# Substitutions in an antibody against a bacterial LysM domain-containing protein

The starting antibody Fv covered a surface of this bacterial LysM domain-containing protein formed by a short strand, the end of a helix and the acidic loop after it. VL lay over the strand and helix, and VH over the loop.

Target sequence: MTDNTQFGIYLNSQQGLVVRITSTYWIPESPEWIYVTAESNATLVEIRQIAKRNSLVDDPDAITWGRIPMKDEDKDT

Starting antibody: VH: QVQLQQSGAELVRPGTSVKVSCKASGYTFTRSRVEWIKQRPGQGLEWIGVIYTSSGETNYNEKFRVKATLTADKSSSTAYMQLSSLTSDDSAVYFCARGVNFYWGQGTLVTVSA VL: DIVMTQAAPSVPVTPGESVSISCRSSKSLSDNPYIQSLFWFLQRPGQSPQVLIYRASFRHSGVPDRFSGSGSGTAFTLRISRVEAEDVGVYYCMQALDGTWTFGSGTRLEIK

All structures and binding effects described here were computed, and none was measured in a laboratory. Numbering runs sequentially along each chain, without a standard antibody scheme. Antibody residues carry a VH or VL label, and unlabelled residues belong to the target. The starting design served as the first lead.

## Trial 1: VL positions 34 and 98

In VL, Y to L at position 34 and D to L at position 98 were together predicted to weaken binding. The tyrosine had rested against target Y35, T37 and A38, and its smaller replacement traded A38 for V36. VL L98 kept a backbone hydrogen bond with R53 but could not form the aspartate's salt bridge. Losing either the aromatic ring or the charge pair could have been responsible.

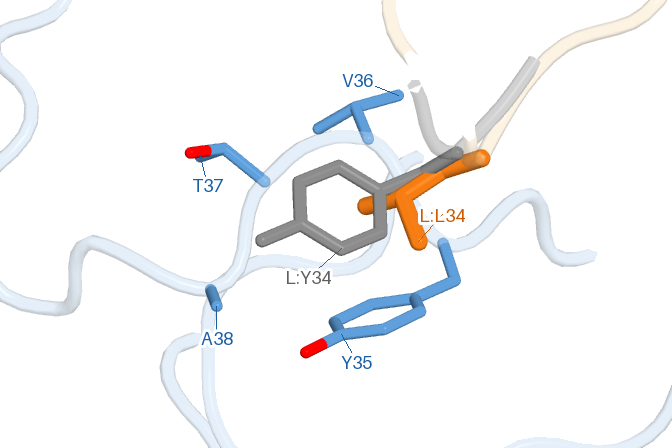
VL Y34L is shown with target Y35, V36, T37 and A38, with the old side chain gray, the new one orange and target residues blue. Dashes in these pictures mark polar contacts in a single prediction; the text follows the consensus of the predictions, so the two can differ.

## Trial 2: VH position 100 and VL position 32

Predicted affinity decreased with V to H at VH position 100 and N to I at VL position 32. The histidine retained the valine's contacts with target V57 and D58 and added hydrogen bonds to the S13 and L56 backbones. The isoleucine still touched V36 but lacked the amide that had bonded to its backbone. That may have left a polar group on the strand without a partner.

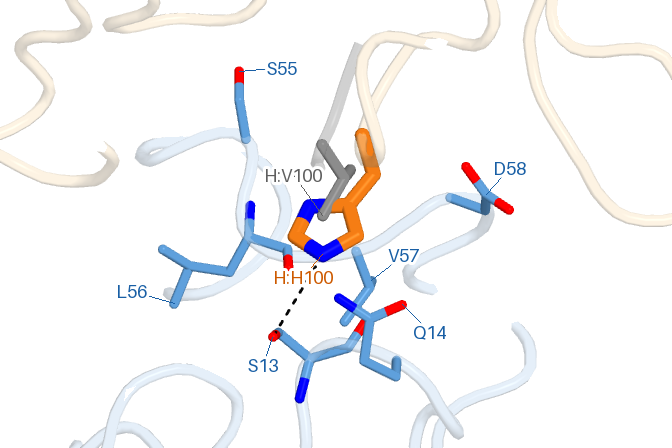
VH V100H is shown with target S13, L56, V57 and D58.

## Trial 3: VH position 31 and VL positions 31 and 32

R to D at VH position 31, D to G at VL position 31 and N to Q at VL position 32 came out far behind in the prediction. No reliable binding arrangement emerged. The original residues had formed salt bridges with target D59 and R53 and a hydrogen bond to V36, respectively. Placing an acid near D59 was plausibly unfavorable, though any of the substitutions could have contributed.

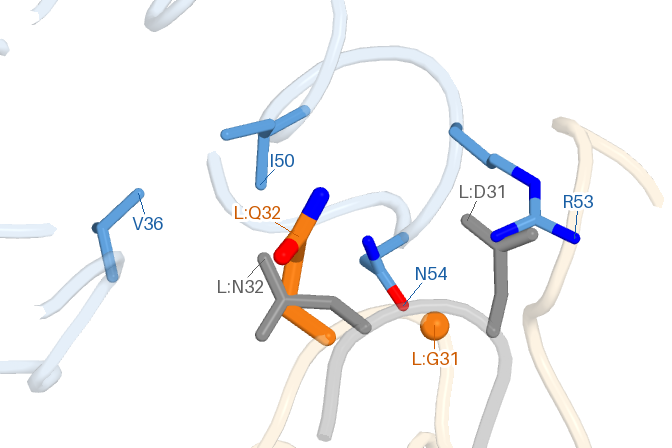
VL N32Q and D31G are shown with target V36, I50, R53 and N54.

## Trial 4: VL positions 31, 37 and 98

The VL substitutions D to V at position 31, S to P at position 37 and D to E at position 98 lowered predicted affinity. VL E98 preserved the aspartate's bonds with target R53. However, VL V31 lost its predecessor's salt bridge to R53, and VL P37 could not replace the serine's hydrogen bond to N54. These polar losses at the helix seemed the likelier cause.

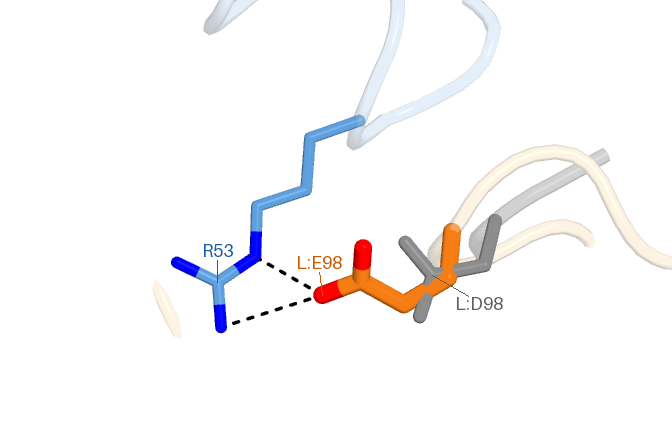
VL D98E is shown with target R53.

## Trial 5: VH position 98 and VL position 55

R to P at VH position 98, with R to F at VL position 55, was predicted to weaken binding greatly. The complex could not be modelled reliably. VH R98 had paired with target D58, while VL R55 had bonded to the P31 backbone and leaned against I34. Neither replacement offered a charge or a hydrogen-bond donor, and proline may also have distorted CDR-H3.

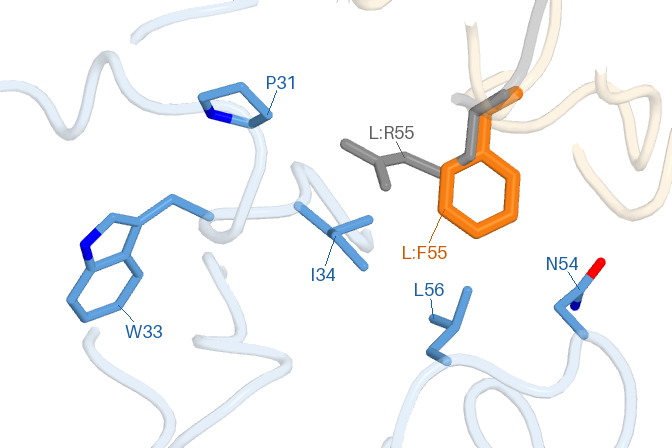
VL R55F is shown with target P31, I34 and L56, with the variant overlaid on the earlier design's pose.

## Trial 6: VH position 31 and VL positions 34 and 54

Predicted affinity fell sharply with R to Y at VH position 31, Y to N at VL position 34 and Y to R at VL position 54. The antibody's placement became uncertain. The substitutions removed the charge facing target D59, the ring covering Y35, T37 and A38, and a framework tyrosine that only grazed P31. Asparagine was probably a poor cover for the strand, but its effect was not isolated.

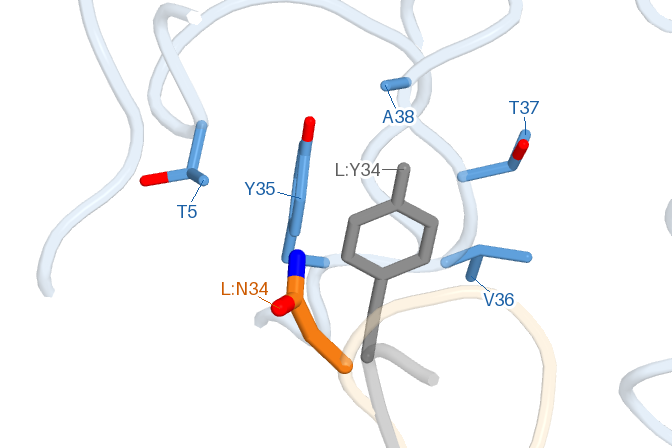
VL Y34N is shown with target Y35, V36, T37 and A38.

## Trial 7: VL positions 61 and 97

S to Q at position 61 and L to A at position 97, both in VL, were predicted to strengthen binding. This variant became the current lead. Neither site did much directly: VL Q61 lost the serine's faint contact with target P31, and VL A97, like the leucine, only brushed R53 and N54.

Elsewhere, VH Y52 settled against K52 and P60, and VH E57 formed a salt bridge with K52. Meanwhile, VL A96 and VL D98 lost backbone hydrogen bonds to S55 and R53. A shift in how the antibody sat may have helped, although the local contacts did not explain the gain.

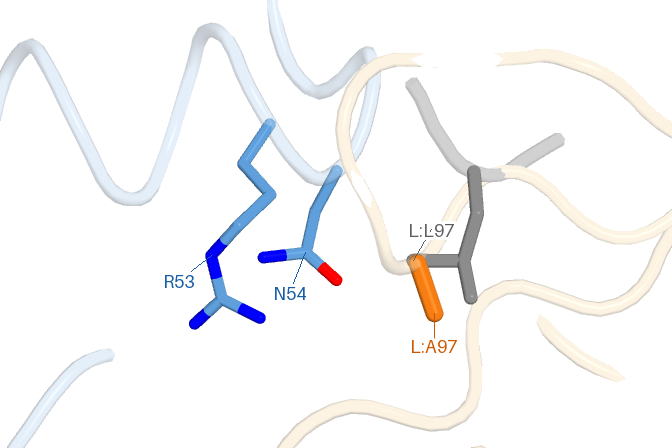
VL L97A is shown with target R53 and N54.

## Trial 8: VH positions 31 and 54 and VL position 54

Predicted affinity increased with R to N at VH position 31, S to R at VH position 54 and Y to T at VL position 54. All three joined the earlier substitutions in the current lead.

VH N31 touched target D59 more lightly than the arginine had, while VH R54 turned a marginal serine contact into a salt bridge with that residue. VL T54 lost the tyrosine's slight contact with P31. VH R33 also gained hydrogen bonds to the S55 and V57 backbones. The acidic loop appeared better engaged, but no single substitution could be credited.

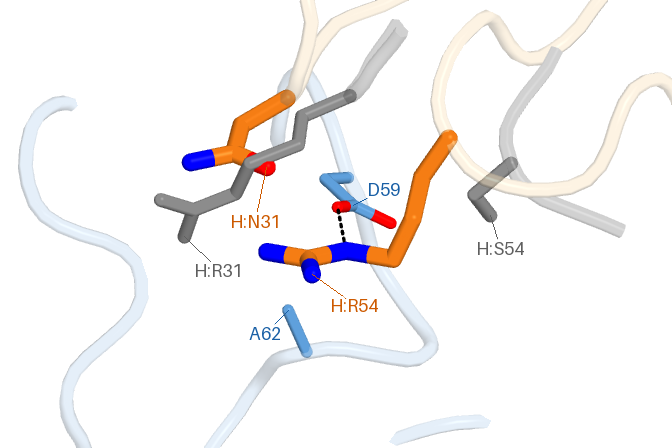
VH R31N and S54R are shown with target D59 and A62.

## Trial 9: VH position 33 and VL position 101

R to S at VH position 33 and W to T at VL position 101 came out far behind the current lead in the prediction. No dependable complex was obtained. The arginine had bonded to the backbones of target S55 and V57, and the tryptophan to S55. Both replacements could donate hydrogen bonds but were probably too short to reach those partners.

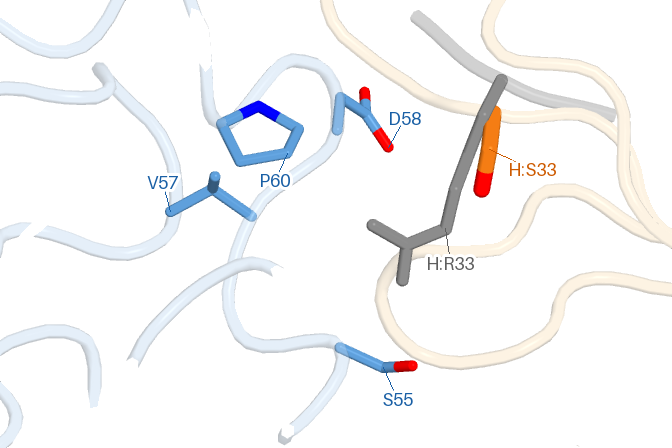
VH R33S is shown with target S55, V57, D58 and P60, with the variant overlaid on the earlier design's pose.

## Trial 10: VH position 33 and VL position 34

A large drop in predicted affinity followed R to Q at VH position 33 and Y to R at VL position 34. The binding orientation was again unresolved. Glutamine, like serine, lacked the reach and charge that VH R33 brought to the target loop. Arginine at VL position 34 replaced a ring lying against Y35 and T37 with a flexible, charged chain. Either mismatch could have mattered.

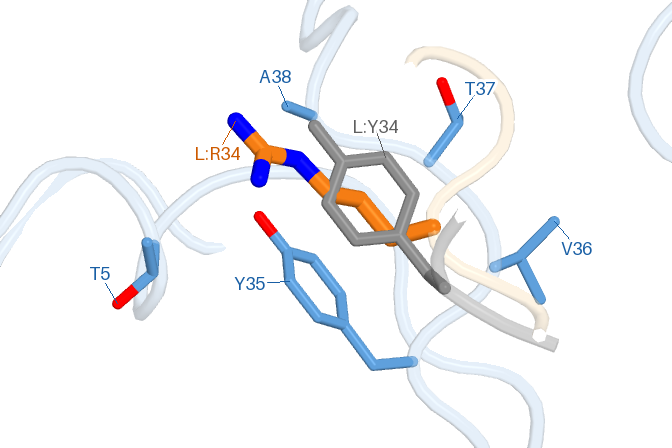
VL Y34R is shown with target Y35, V36, T37 and A38.

## Trial 11: VH position 52 and VL position 37

Y to A at VH position 52, combined with S to N at VL position 37, was predicted to weaken binding severely. The new contacts could not be established. Alanine removed the ring that had met target K52 and P60, and asparagine may have been too bulky to reproduce the serine's hydrogen bond to N54.

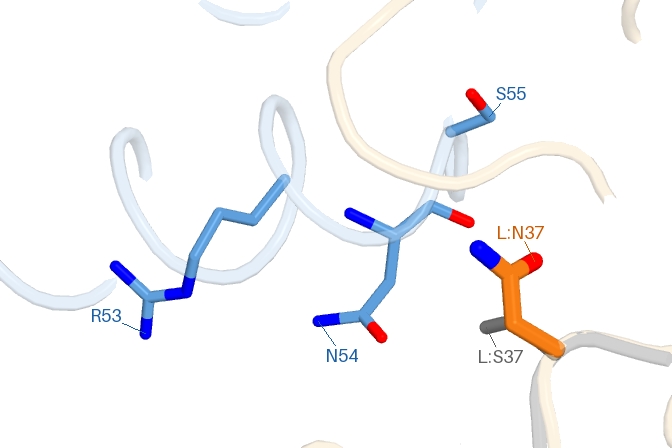
VL S37N is shown with target R53, N54 and S55.

## Trial 12: VH positions 34 and 54

In VH, V to F at position 34 and R back to S at position 54 left predicted affinity essentially unchanged. The current lead was kept. Neither residue at VH position 34 made lasting target contact. VH S54 replaced the salt bridge to D59 with a hydrogen bond, and VH S32 and VH R98 lost their contacts with D58. These losses did not explain the even result, which suggested that a charge at VH position 54 was not essential.

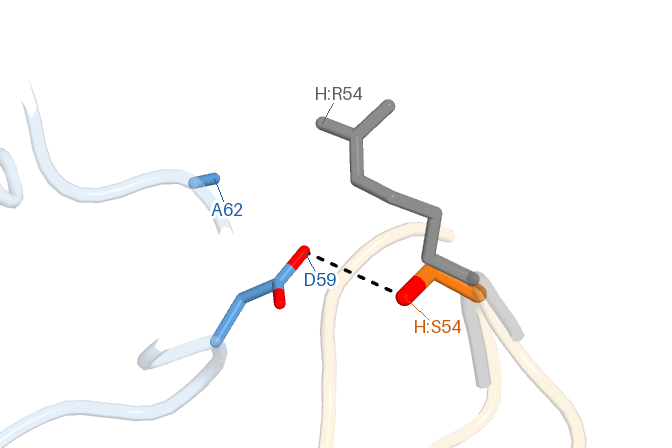
VH R54S is shown with target D59 and A62.

## Trial 13: VH position 54 and VL position 96

Predicted affinity decreased steeply with R to H at VH position 54 and A to S at VL position 96. The histidine only skimmed target D59, supplying neither arginine's salt bridge nor serine's hydrogen bond. VL S96 bonded to S55, which the alanine had scarcely reached, but VH R33 lost its bond to the S55 backbone and VH N101 its bond to Q14. The added hydroxyl may have disturbed the surrounding network.

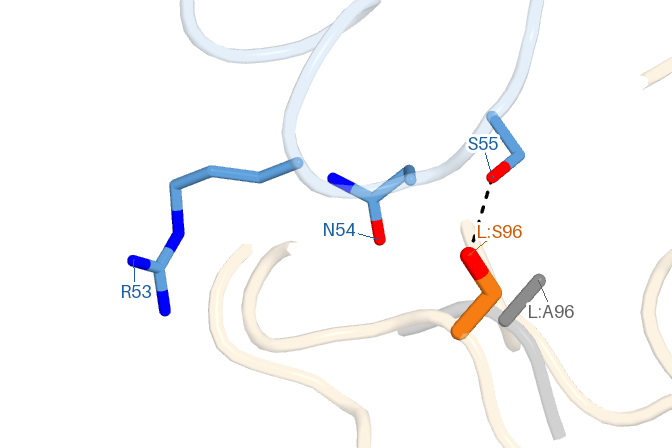
VL A96S is shown with target R53, N54 and S55.

## Trial 14: VL positions 32 and 98

N to K at position 32 and D to Q at position 98 of VL came out behind in the prediction. The lysine lay against target I50, giving up the asparagine's hydrogen bond to V36. VL Q98 gained a backbone bond with R53, which the aspartate hardly touched in the current lead, while VL A97 lost one. VL Y34 also left T37, so a looser hold on the strand was a plausible cause.

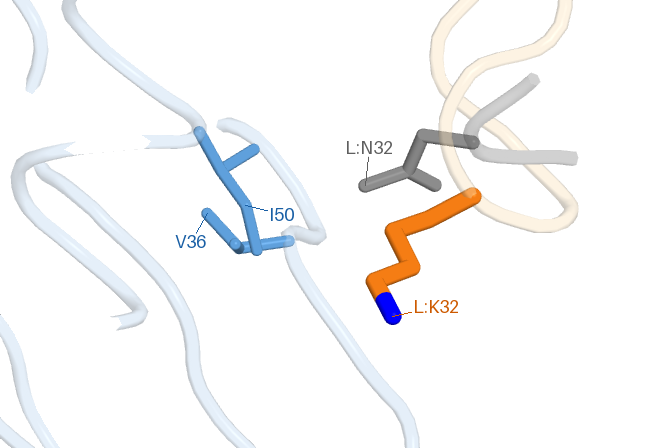
VL N32K is shown with target V36 and I50.

## Trial 15: VH positions 57 and 100

E to D at VH position 57 and V to L at VH position 100 made no clear difference to predicted affinity. The current lead stayed in place. The shorter acid lost the salt bridge to target K52 while remaining near the like-charged D61. The leucine exchanged contact with V57 for Q14 and added a backbone hydrogen bond to D58. Gains and losses may have cancelled out.

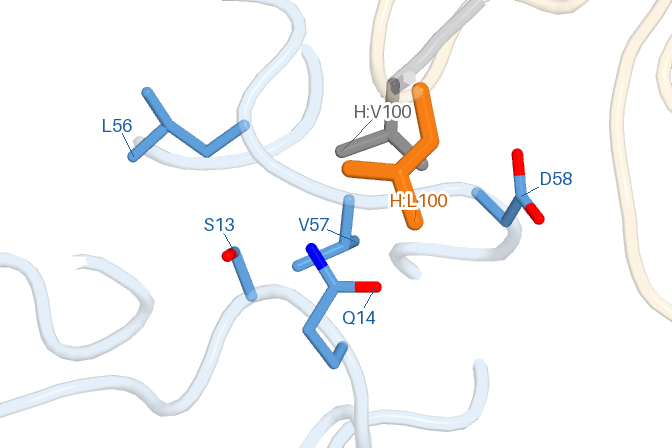
VH V100L is shown with target Q14, V57 and D58.

## Trial 16: VH position 32 and VL position 32

S to D at VH position 32 and N to G at VL position 32 were predicted to weaken binding substantially. The serine had sat against target D58, so the aspartate brought like charges close together. Glycine lost the hydrogen bond to V36, and VH R33 lost its bond to the S55 backbone. Repulsion and missing hydrogen bonds may both have contributed.

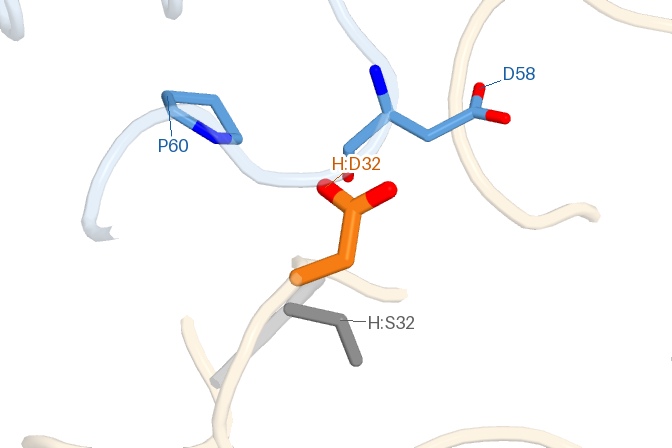
VH S32D is shown with target D58 and P60, with the old binder overlaid on the new pose.

## The resulting design and the target's preferences

The best design overall came from trial 8. It carried R to N at position 31 and S to R at position 54 in VH, plus Y to T at position 54, S to Q at position 61 and L to A at position 97 in VL. It was predicted to bind more strongly than the starting antibody, though its modelled interface was only moderately certain.

Final antibody: VH: QVQLQQSGAELVRPGTSVKVSCKASGYTFTNSRVEWIKQRPGQGLEWIGVIYTRSGETNYNEKFRVKATLTADKSSSTAYMQLSSLTSDDSAVYFCARGVNFYWGQGTLVTVSA VL: DIVMTQAAPSVPVTPGESVSISCRSSKSLSDNPYIQSLFWFLQRPGQSPQVLITRASFRHQGVPDRFSGSGSGTAFTLRISRVEAEDVGVYYCMQAADGTWTFGSGTRLEIK

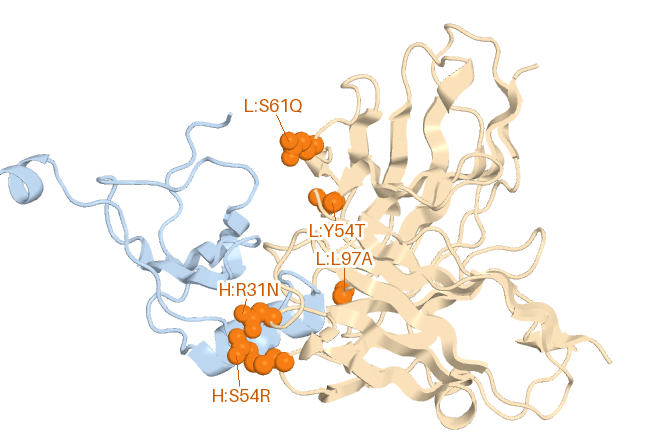
The whole final complex is shown with the target pale blue, the binder pale orange and side chains that differ from the start as orange spheres.

Because substitutions were always combined, preferences at single positions remained inferences. At the acidic loop, the predictions favored long, positive side chains: VH R33 for the S55 and V57 backbones, and VH R98 for D58. Target D59 was served by arginine or serine at VH position 54, and VH position 100 accepted aliphatic valine or leucine. Aromatic rings suited VH Y52, against K52 and P60, and VL Y34, against the strand.

The predictions also favored keeping well-placed polar groups: VL N32 for V36, VL S37 for N54, VL R55 for P31, VL W101 for S55 and the acidic VL D31 for R53. They argued against putting acids beside D58 or D59, shortening VH R33, removing either aromatic ring, or giving up the hydrogen bond to the V36 backbone.